The starting design was a 66-residue minibinder, modelled with two helices lying against a putative bacterial acetyltransferase.

Target sequence: MRLVPLRPEHAPELHRLAEPGVLEHYTHSPEDESLEAFAVWMERIYFGRANKWPFAVQSVATGELVGATSFMDIRLDDRALEIGSTWYGRRFQGTTVNPEAKYLQLRHAFEELGMRRVQLKTSTENVQSQRAIEKLGAVREGVLRNYQLRMNGLSRDTVIYSITDTEWPAVKERLEARLRAASNREIR

Starting design: DDDWDAFFKFLKLLMALVRDLEARERRLAEEGDFEKAEEVKELIKEVSKEAQKEGNKAKKKYYKAP

The two are predicted to dock like this:
Amino acid sequence: MRLVPLRPEHAPELHRLAEPGVLEHYTHSPEDESLEAFAVWMERIYFGRANKWPFAVQSVATGELVGATSFMDIRLDDRALEIGSTWYGRRFQGTTVNPEAKYLQLRHAFEELGMRRVQLKTSTENVQSQRAIEKLGAVREGVLRNYQLRMNGLSRDTVIYSITDTEWPAVKERLEARLRAASNREIR
Amino acid sequence: DDDWDAFFKFLKLLMALVRDLEARERRLAEEGDFEKAEEVKELIKEVSKEAQKEGNKAKKKYYKAP
Repeated sequence: MRLVPLRPEHAPELHRLAEPGVLEHYTHSPEDESLEAFAVWMERIYFGRANKWPFAVQSVATGELVGATSFMDIRLDDRALEIGSTWYGRRFQGTTVNPEAKYLQLRHAFEELGMRRVQLKTSTENVQSQRAIEKLGAVREGVLRNYQLRMNGLSRDTVIYSITDTEWPAVKERLEARLRAASNREIR
Repeated sequence: DDDWDAFFKFLKLLMALVRDLEARERRLAEEGDFEKAEEVKELIKEVSKEAQKEGNKAKKKYYKAP
């Protein structure tokens, strides 16, 4: 996998990946299934948001886009950021795509940007995302109650996790071993 | 495009500058020059705020370019 800057021109390919239910845990989703509604949604969620730097996630082997993710809430004087606004096409969910993309983002954040803290958030209803974050070795810090409003007016409770710079070497080693093992099983 | 690559290069250089200023703040405090250490601490805050503003402007320009 590699991460490339998300661009409006990625919308047609990403739109084809956004099958029904793929964005079910987002507080806001496209108004309908048209490309136009998807492009408006990308503007709202990614391009028009302050302090969010979105990426398209791309397969190096095929050149295809598999999803999107971001750095967000960058606080330079605290040397902290969040990884979020992440989704993958349905056929890439439950694969090594997410742990590989997180590895690339975490490595860049800690080793290139010198961050002290990377945080991750997900809905209390998104058990799959919670398990995936915990499997990275992130520390669960708590639940933020009534953290966001959804488009339907219902509140979203959010679980917050973090990884610190002192934890990154151990997290990196575990994550690299996990990716090597998974690659051997998938190639067979 | 070039603006994204320029932004991440800028962010990396800025983080190096922030780390250097933090080290300078610590040295001044260890030497007992607490007034100058506090001035460096405030400079870190100011540089970080201005860099955040410039980053947000660059992002808006990148996505609004014709």

The binder's first helix laid W4, F7 and F8 over a strand carrying the target's W53 and F55. Further along, its L11, L14 and M15 met a hydrophobic patch that included target L76, L113 and M115. The second helix ran from target D77, past the loop around A50, to L6 and R7. All structures and binding outcomes described here were computed, and none was measured.

## Variant 1: positions 8, 11 and 19

With F8V, L11I and R19F in the first helix, predicted affinity fell. Binder F8 had rested on target F55 and L11 on L113, while R19 only grazed R79, L113 and G114. The variant could not be placed reliably, so its contacts are unknown. Valine and isoleucine branch close to the backbone and suit helices less well, which may have contributed.

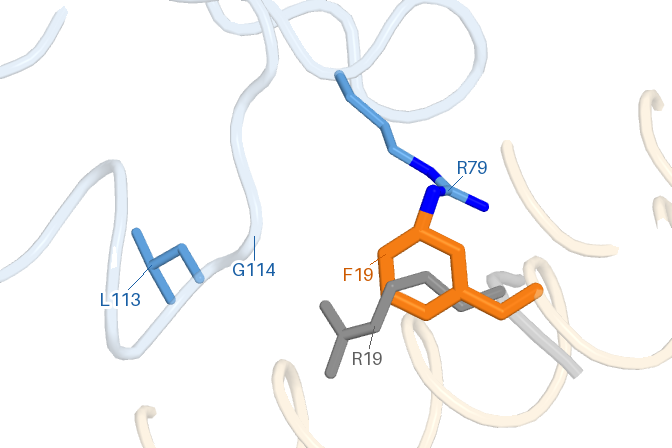
R19F beside target R79, L113 and G114, with the old side chain gray, the new one orange and target residues blue. These views use one predicted model apiece and draw its polar contacts as dashes; only those that persist from model to model count as bonds in the text.

## Variant 2: positions 12 and 63

The pair K12I and Y63R underperformed in silico. Binder K12 had formed a salt bridge with target E112, which isoleucine cannot do. Y63, ending the second helix, had hydrogen-bonded to the backbone of target L6 and lain against L6, F47 and P54, a nonpolar surface probably less suited to arginine. No dependable pose emerged to test either explanation.

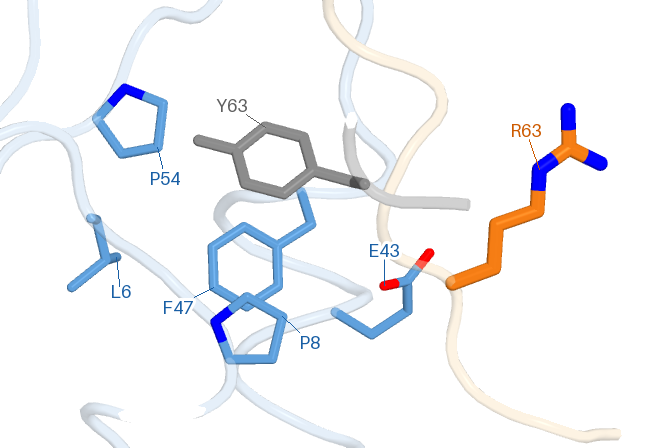
Y63R, overlaid on the earlier pose, with target L6, P8, E43, F47 and P54.

## Variant 3: position 22

E22P alone was predicted to impair binding. Proline gave up the salt bridge to target R79 and, having no backbone NH, may also have distorted the first helix. The variant's placement was uncertain.

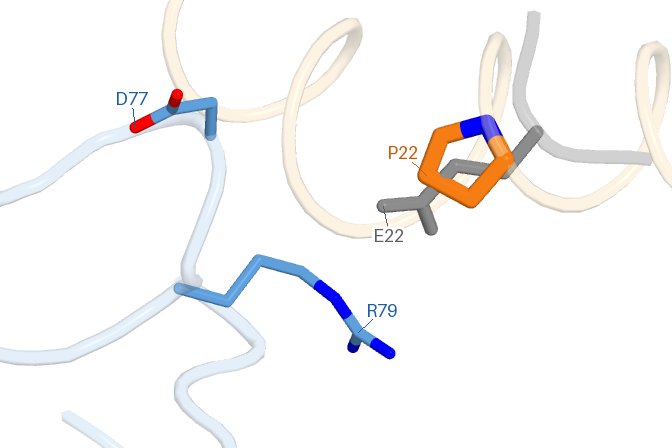
E22P, overlaid on the earlier pose, with target D77 and R79.

## Variant 4: positions 14, 45 and 56

L14Y, K45R and N56S left predicted affinity about level. Binder L14 had touched target L76, K45 had brushed D77, and N56 had met A50 and hydrogen-bonded to the N51 backbone. With no trustworthy pose, the tie said little about these sites, and the starting sequence remained the working design.

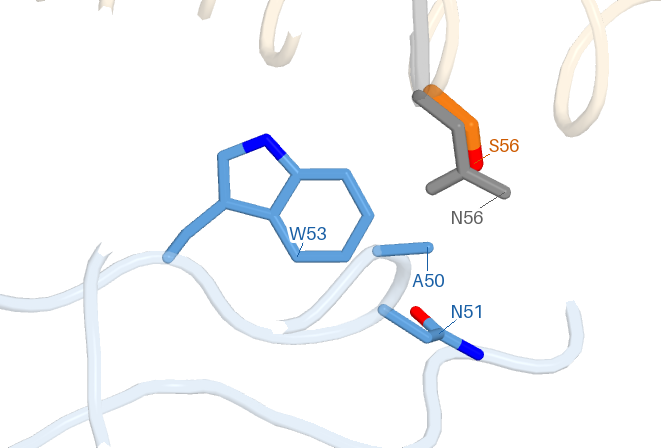
N56S with target A50, N51 and W53.

## Variant 5: positions 22 and 55

Predicted affinity rose with E22Q and G55L, and both entered the working design. Q22 replaced the salt bridge with hydrogen bonds to target R79 and the D77 backbone; unlike glutamate, its amide can donate as well as accept. In the second helix, where glycine had scarcely reached target W53, leucine contacted both W53 and L76. Filling that space plausibly helped, as might leucine's greater preference for helices, but neither swap was tried alone. Binder S48 and Q52 lost hydrogen bonds to the target backbone.

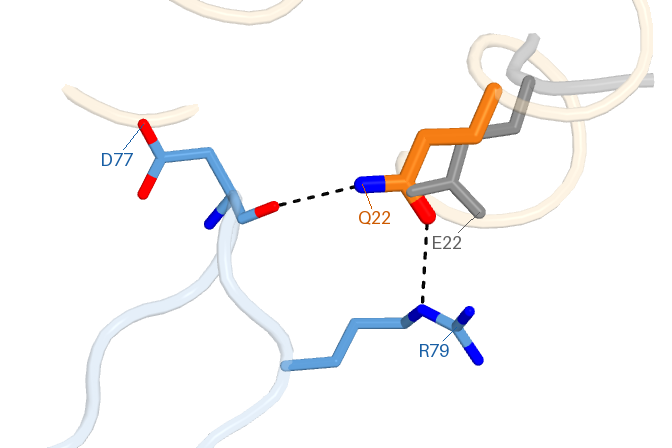
E22Q with target D77 and R79.

## Variant 6: positions 14, 15 and 59

Combining L14V, M15L and K59N gave a far higher predicted affinity, and all three were kept. Binder L14 had by then lost steady contact, and valine only skimmed target L76. L15 met the same target residues as methionine (L76, R79, L113 and M115), perhaps with less flexibility to lose on binding. N59 kept lysine's contact with target W53 and its hydrogen bond to the K52 backbone, but dropped those to Y46 and R49.

Elsewhere, binder W4 reached target W53, V18 reached R79 and Y62 bonded to R7, while L55 left W53. These contacts did not clearly account for so large a gain.

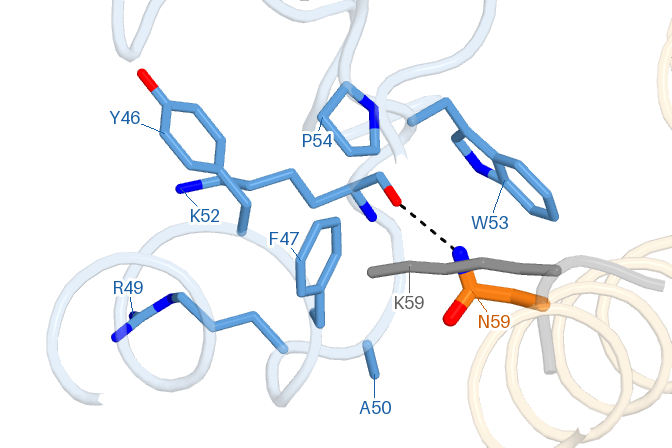
K59N with target Y46, F47, R49, A50, K52, W53 and P54.

## Variant 7: positions 7 and 44

F7W with I44D scored below the working design. Binder F7 had lain against target W53, but tryptophan found no steady partner, possibly because it was too bulky, and F8 lost target F71. I44 had been at the fringe of target D77; aspartate made no lasting contact and brought a negative charge to an already acidic neighbourhood.

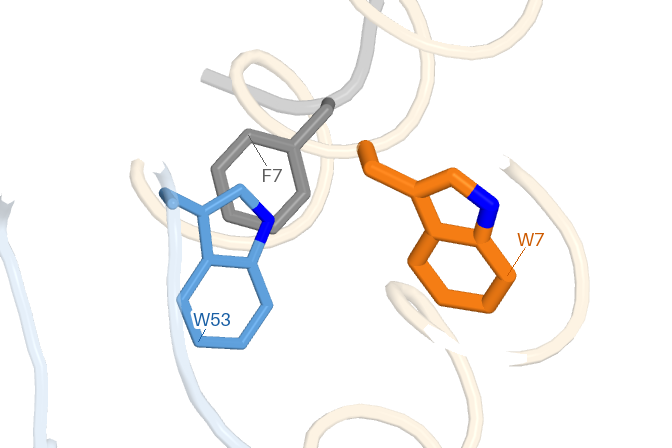
F7W with target W53.

## Variant 8: position 48

The single swap S48D sent predicted affinity sharply down. Serine had sat against target D77, and aspartate stayed there, putting two negative charges close together. Repulsion was the likely cause. Binder V18 also lost target R79, while R19 came close to that residue's like charge.

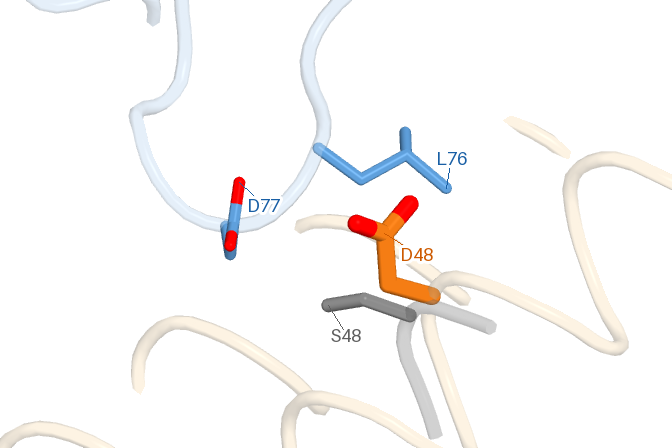
S48D with target L76 and D77.

## Variant 9: position 7

F7I was predicted to improve binding greatly and joined the working design. Isoleucine kept phenylalanine's contact with target W53. Binder F8 and L55 now reached that ring too, and N56 met target A50. The smaller side chain probably let its neighbours close around W53, a reading consistent with the lost contact when position 7 held tryptophan.

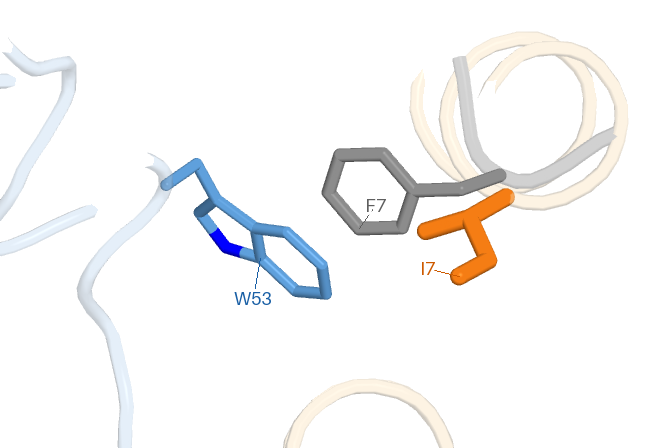
F7I with target W53.

## Variant 10: positions 42 and 48

E42R and S48A made little difference in silico and were not adopted. Position 42 had no stable target contact with either charge. Alanine lost the hydrogen bond that S48 had by then regained to the target D77 backbone, but touched both L76 and D77. A small, uncharged side chain seemed to matter more than the hydroxyl.

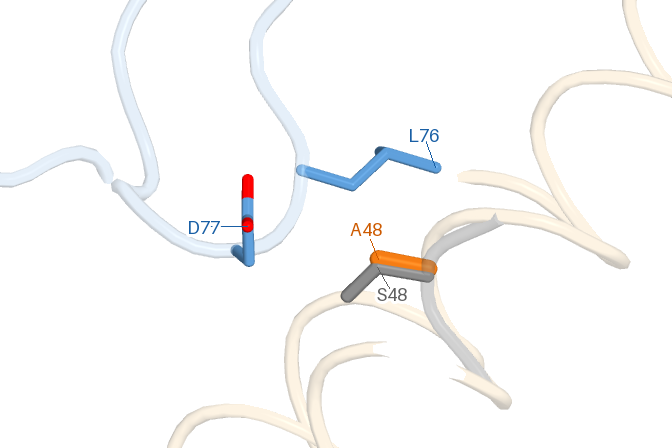
S48A with target L76 and D77.

## Variant 11: position 19

After R19K, predicted affinity was essentially unchanged. Lysine, like arginine, leaned on target R79 and held a positive charge near it, so the chemistry hardly differed. Arginine stayed.

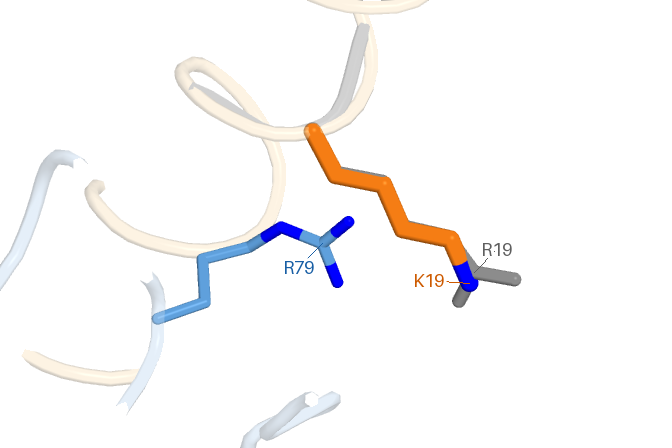
R19K with target R79.

## Variant 12: positions 11, 15 and 55

L11M, L15I and L55I together were predicted to impair binding. M11 added target W53 to leucine's contacts with I74 and L113, I15 added G114 to its existing partners, and I55 still met W53 and L76. However, binder F8 lost target F55 and N59 lost G48. Reshaping the central side chains may have disturbed the fit farther out, despite their wider reach.

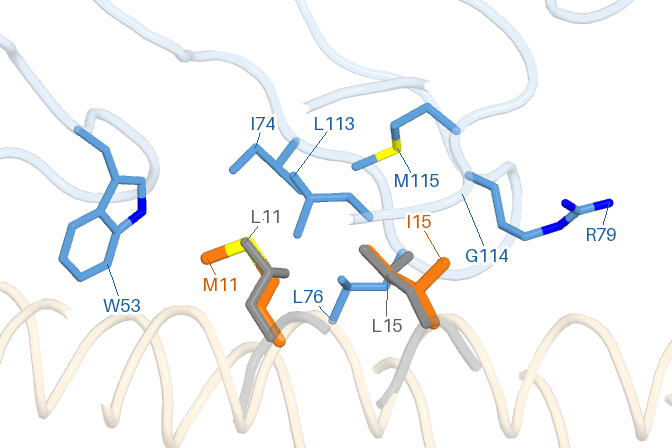
L15I and L11M with target W53, I74, L76, R79, L113, G114 and M115.

## Variant 13: position 12

K12A scored about level with the working design and was not retained. Alanine gave up the salt bridge to target E112 and only brushed E112 and L113. The ion pair evidently added little, as is common where water competes for the charges. This cast suspicion on Y63R in variant 2, although isoleucine at position 12 was never tested alone.

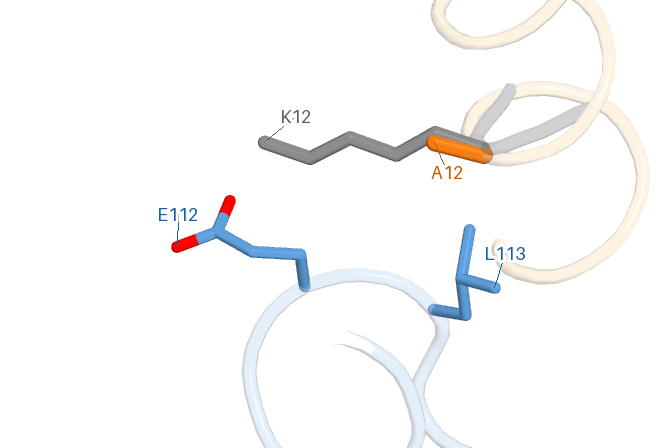
K12A with target E112 and L113.

## Variant 14: positions 15, 48 and 62

With L15I, S48W and Y62N, predicted affinity was far lower. The binder shifted on the target. W48 spread across target L76, D77 and R79, losing serine's backbone hydrogen bond, while I15 retained only L113. N62 lost tyrosine's bond to target R7 and merely grazed W53. Since I15 had kept its partners in variant 12, the bulky tryptophan was a plausible cause of the displacement.

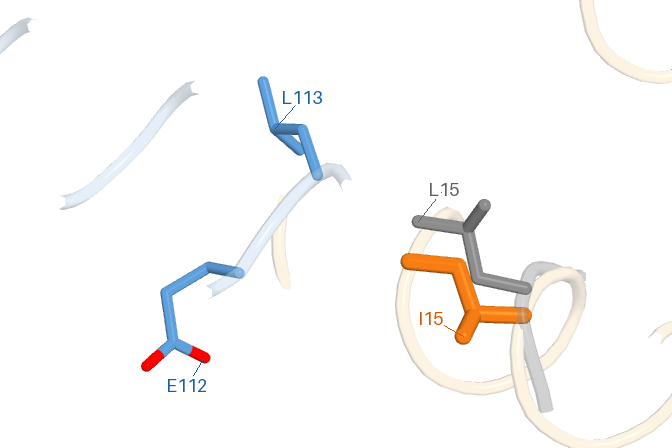
L15I, with the old binder overlaid on the new pose, beside target E112 and L113.

## Variant 15: positions 8, 51 and 59

F8M, A51S and N59R produced no clear change in predicted affinity, and none was carried forward. M8 kept target W53 but lost F55 and F71, and position 51 remained marginal to L76. Where asparagine had bonded to the target backbone at R49 and K52, arginine reached Y46 and F47 as well. Those bonds may have offset the lost aromatic contacts and binder N56's release of the same loop.

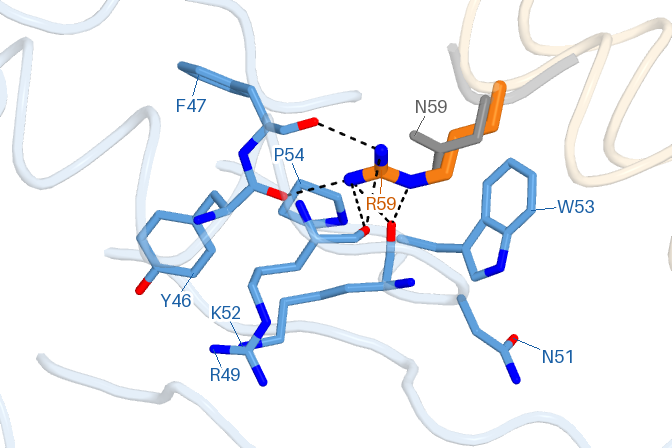
N59R with target Y46, F47, R49, N51, K52, W53 and P54.

## Variant 16: positions 8, 14 and 56

The swaps F8L, V14Q and N56Q underperformed in silico. L8 lost phenylalanine's contacts with target W53, F55 and F71, and only skimmed H108. Q14 gave up a faint contact with target L76, while the longer Q56 kept A50 but missed the N51 backbone. Leaving the aromatic cluster was a likely cost, though not an isolated one.

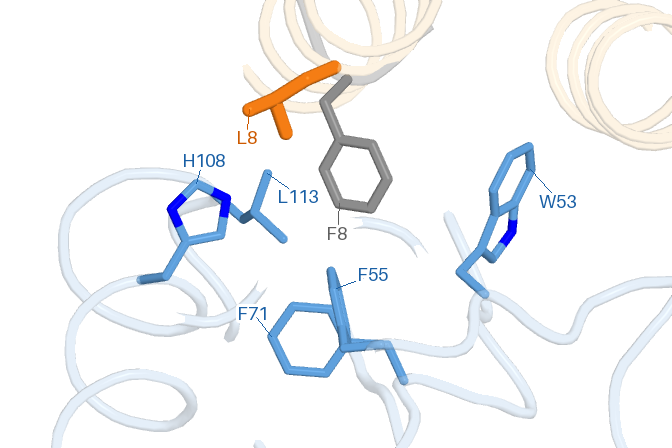
F8L with target W53, F55, F71, H108 and L113.

## Variant 17: positions 19 and 63

R19I and Y63L scored far below the working design. I19 still touched target R79 and removed the like-charge pairing. L63 kept target F47 but lost G48, P54 and tyrosine's hydrogen bond to the L6 backbone, and binder N56 and N59 also lost contacts with the target loop. This pointed to Y63 as an anchor, although a cost from R19I could not be excluded.

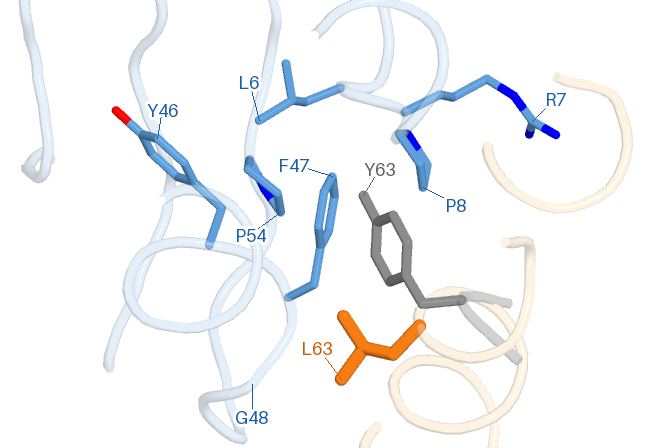
Y63L with target L6, R7, P8, Y46, F47, G48 and P54.

## What the predictions favored

The best design overall was variant 9, carrying F7I, L14V, M15L, E22Q, G55L and K59N. It scored far above the starting design, and its interface was modelled with confidence.

Final design: DDDWDAIFKFLKLVLALVRDLQARERRLAEEGDFEKAEEVKELIKEVSKEAQKELNKANKKYYKAP

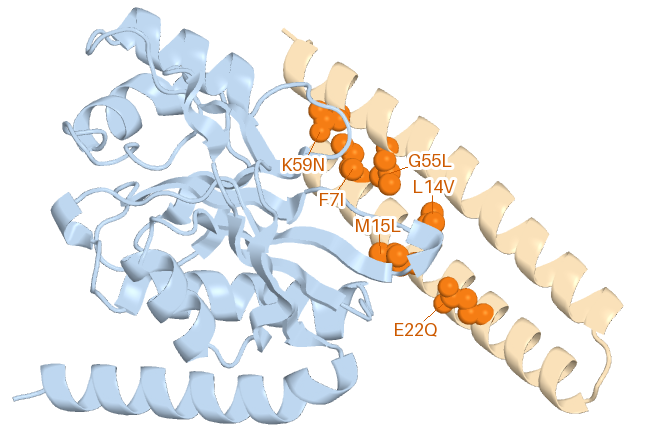
The final complex, with the target pale blue, the binder pale orange and side chains that differ from the start as orange spheres.

The predictions favored a close hydrophobic fit around target W53, supplied by binder W4, I7, F8 and L55. Position 7 did best with isoleucine, while phenylalanine at 8 reached target F55 and F71 where methionine and leucine did not. Binder leucines at 11 and 15 covered the patch around target L113.

Near target D77 and R79, the models favored a neutral amide at binder position 22 and a small, uncharged residue at 48. Along the second helix, binder N56, N59 and Y63 hydrogen-bonded to the target backbone, and Y62 to R7. A long, basic residue at 59 also appeared tolerable, as did lysine at 19 or alanine at 12.

The clearest things to avoid were a negative charge at 48 and proline at 22. On the weaker evidence of combined swaps, the predictions also disfavored tryptophan at 7 or 48, isoleucine at 15, and giving up the tyrosine at 63.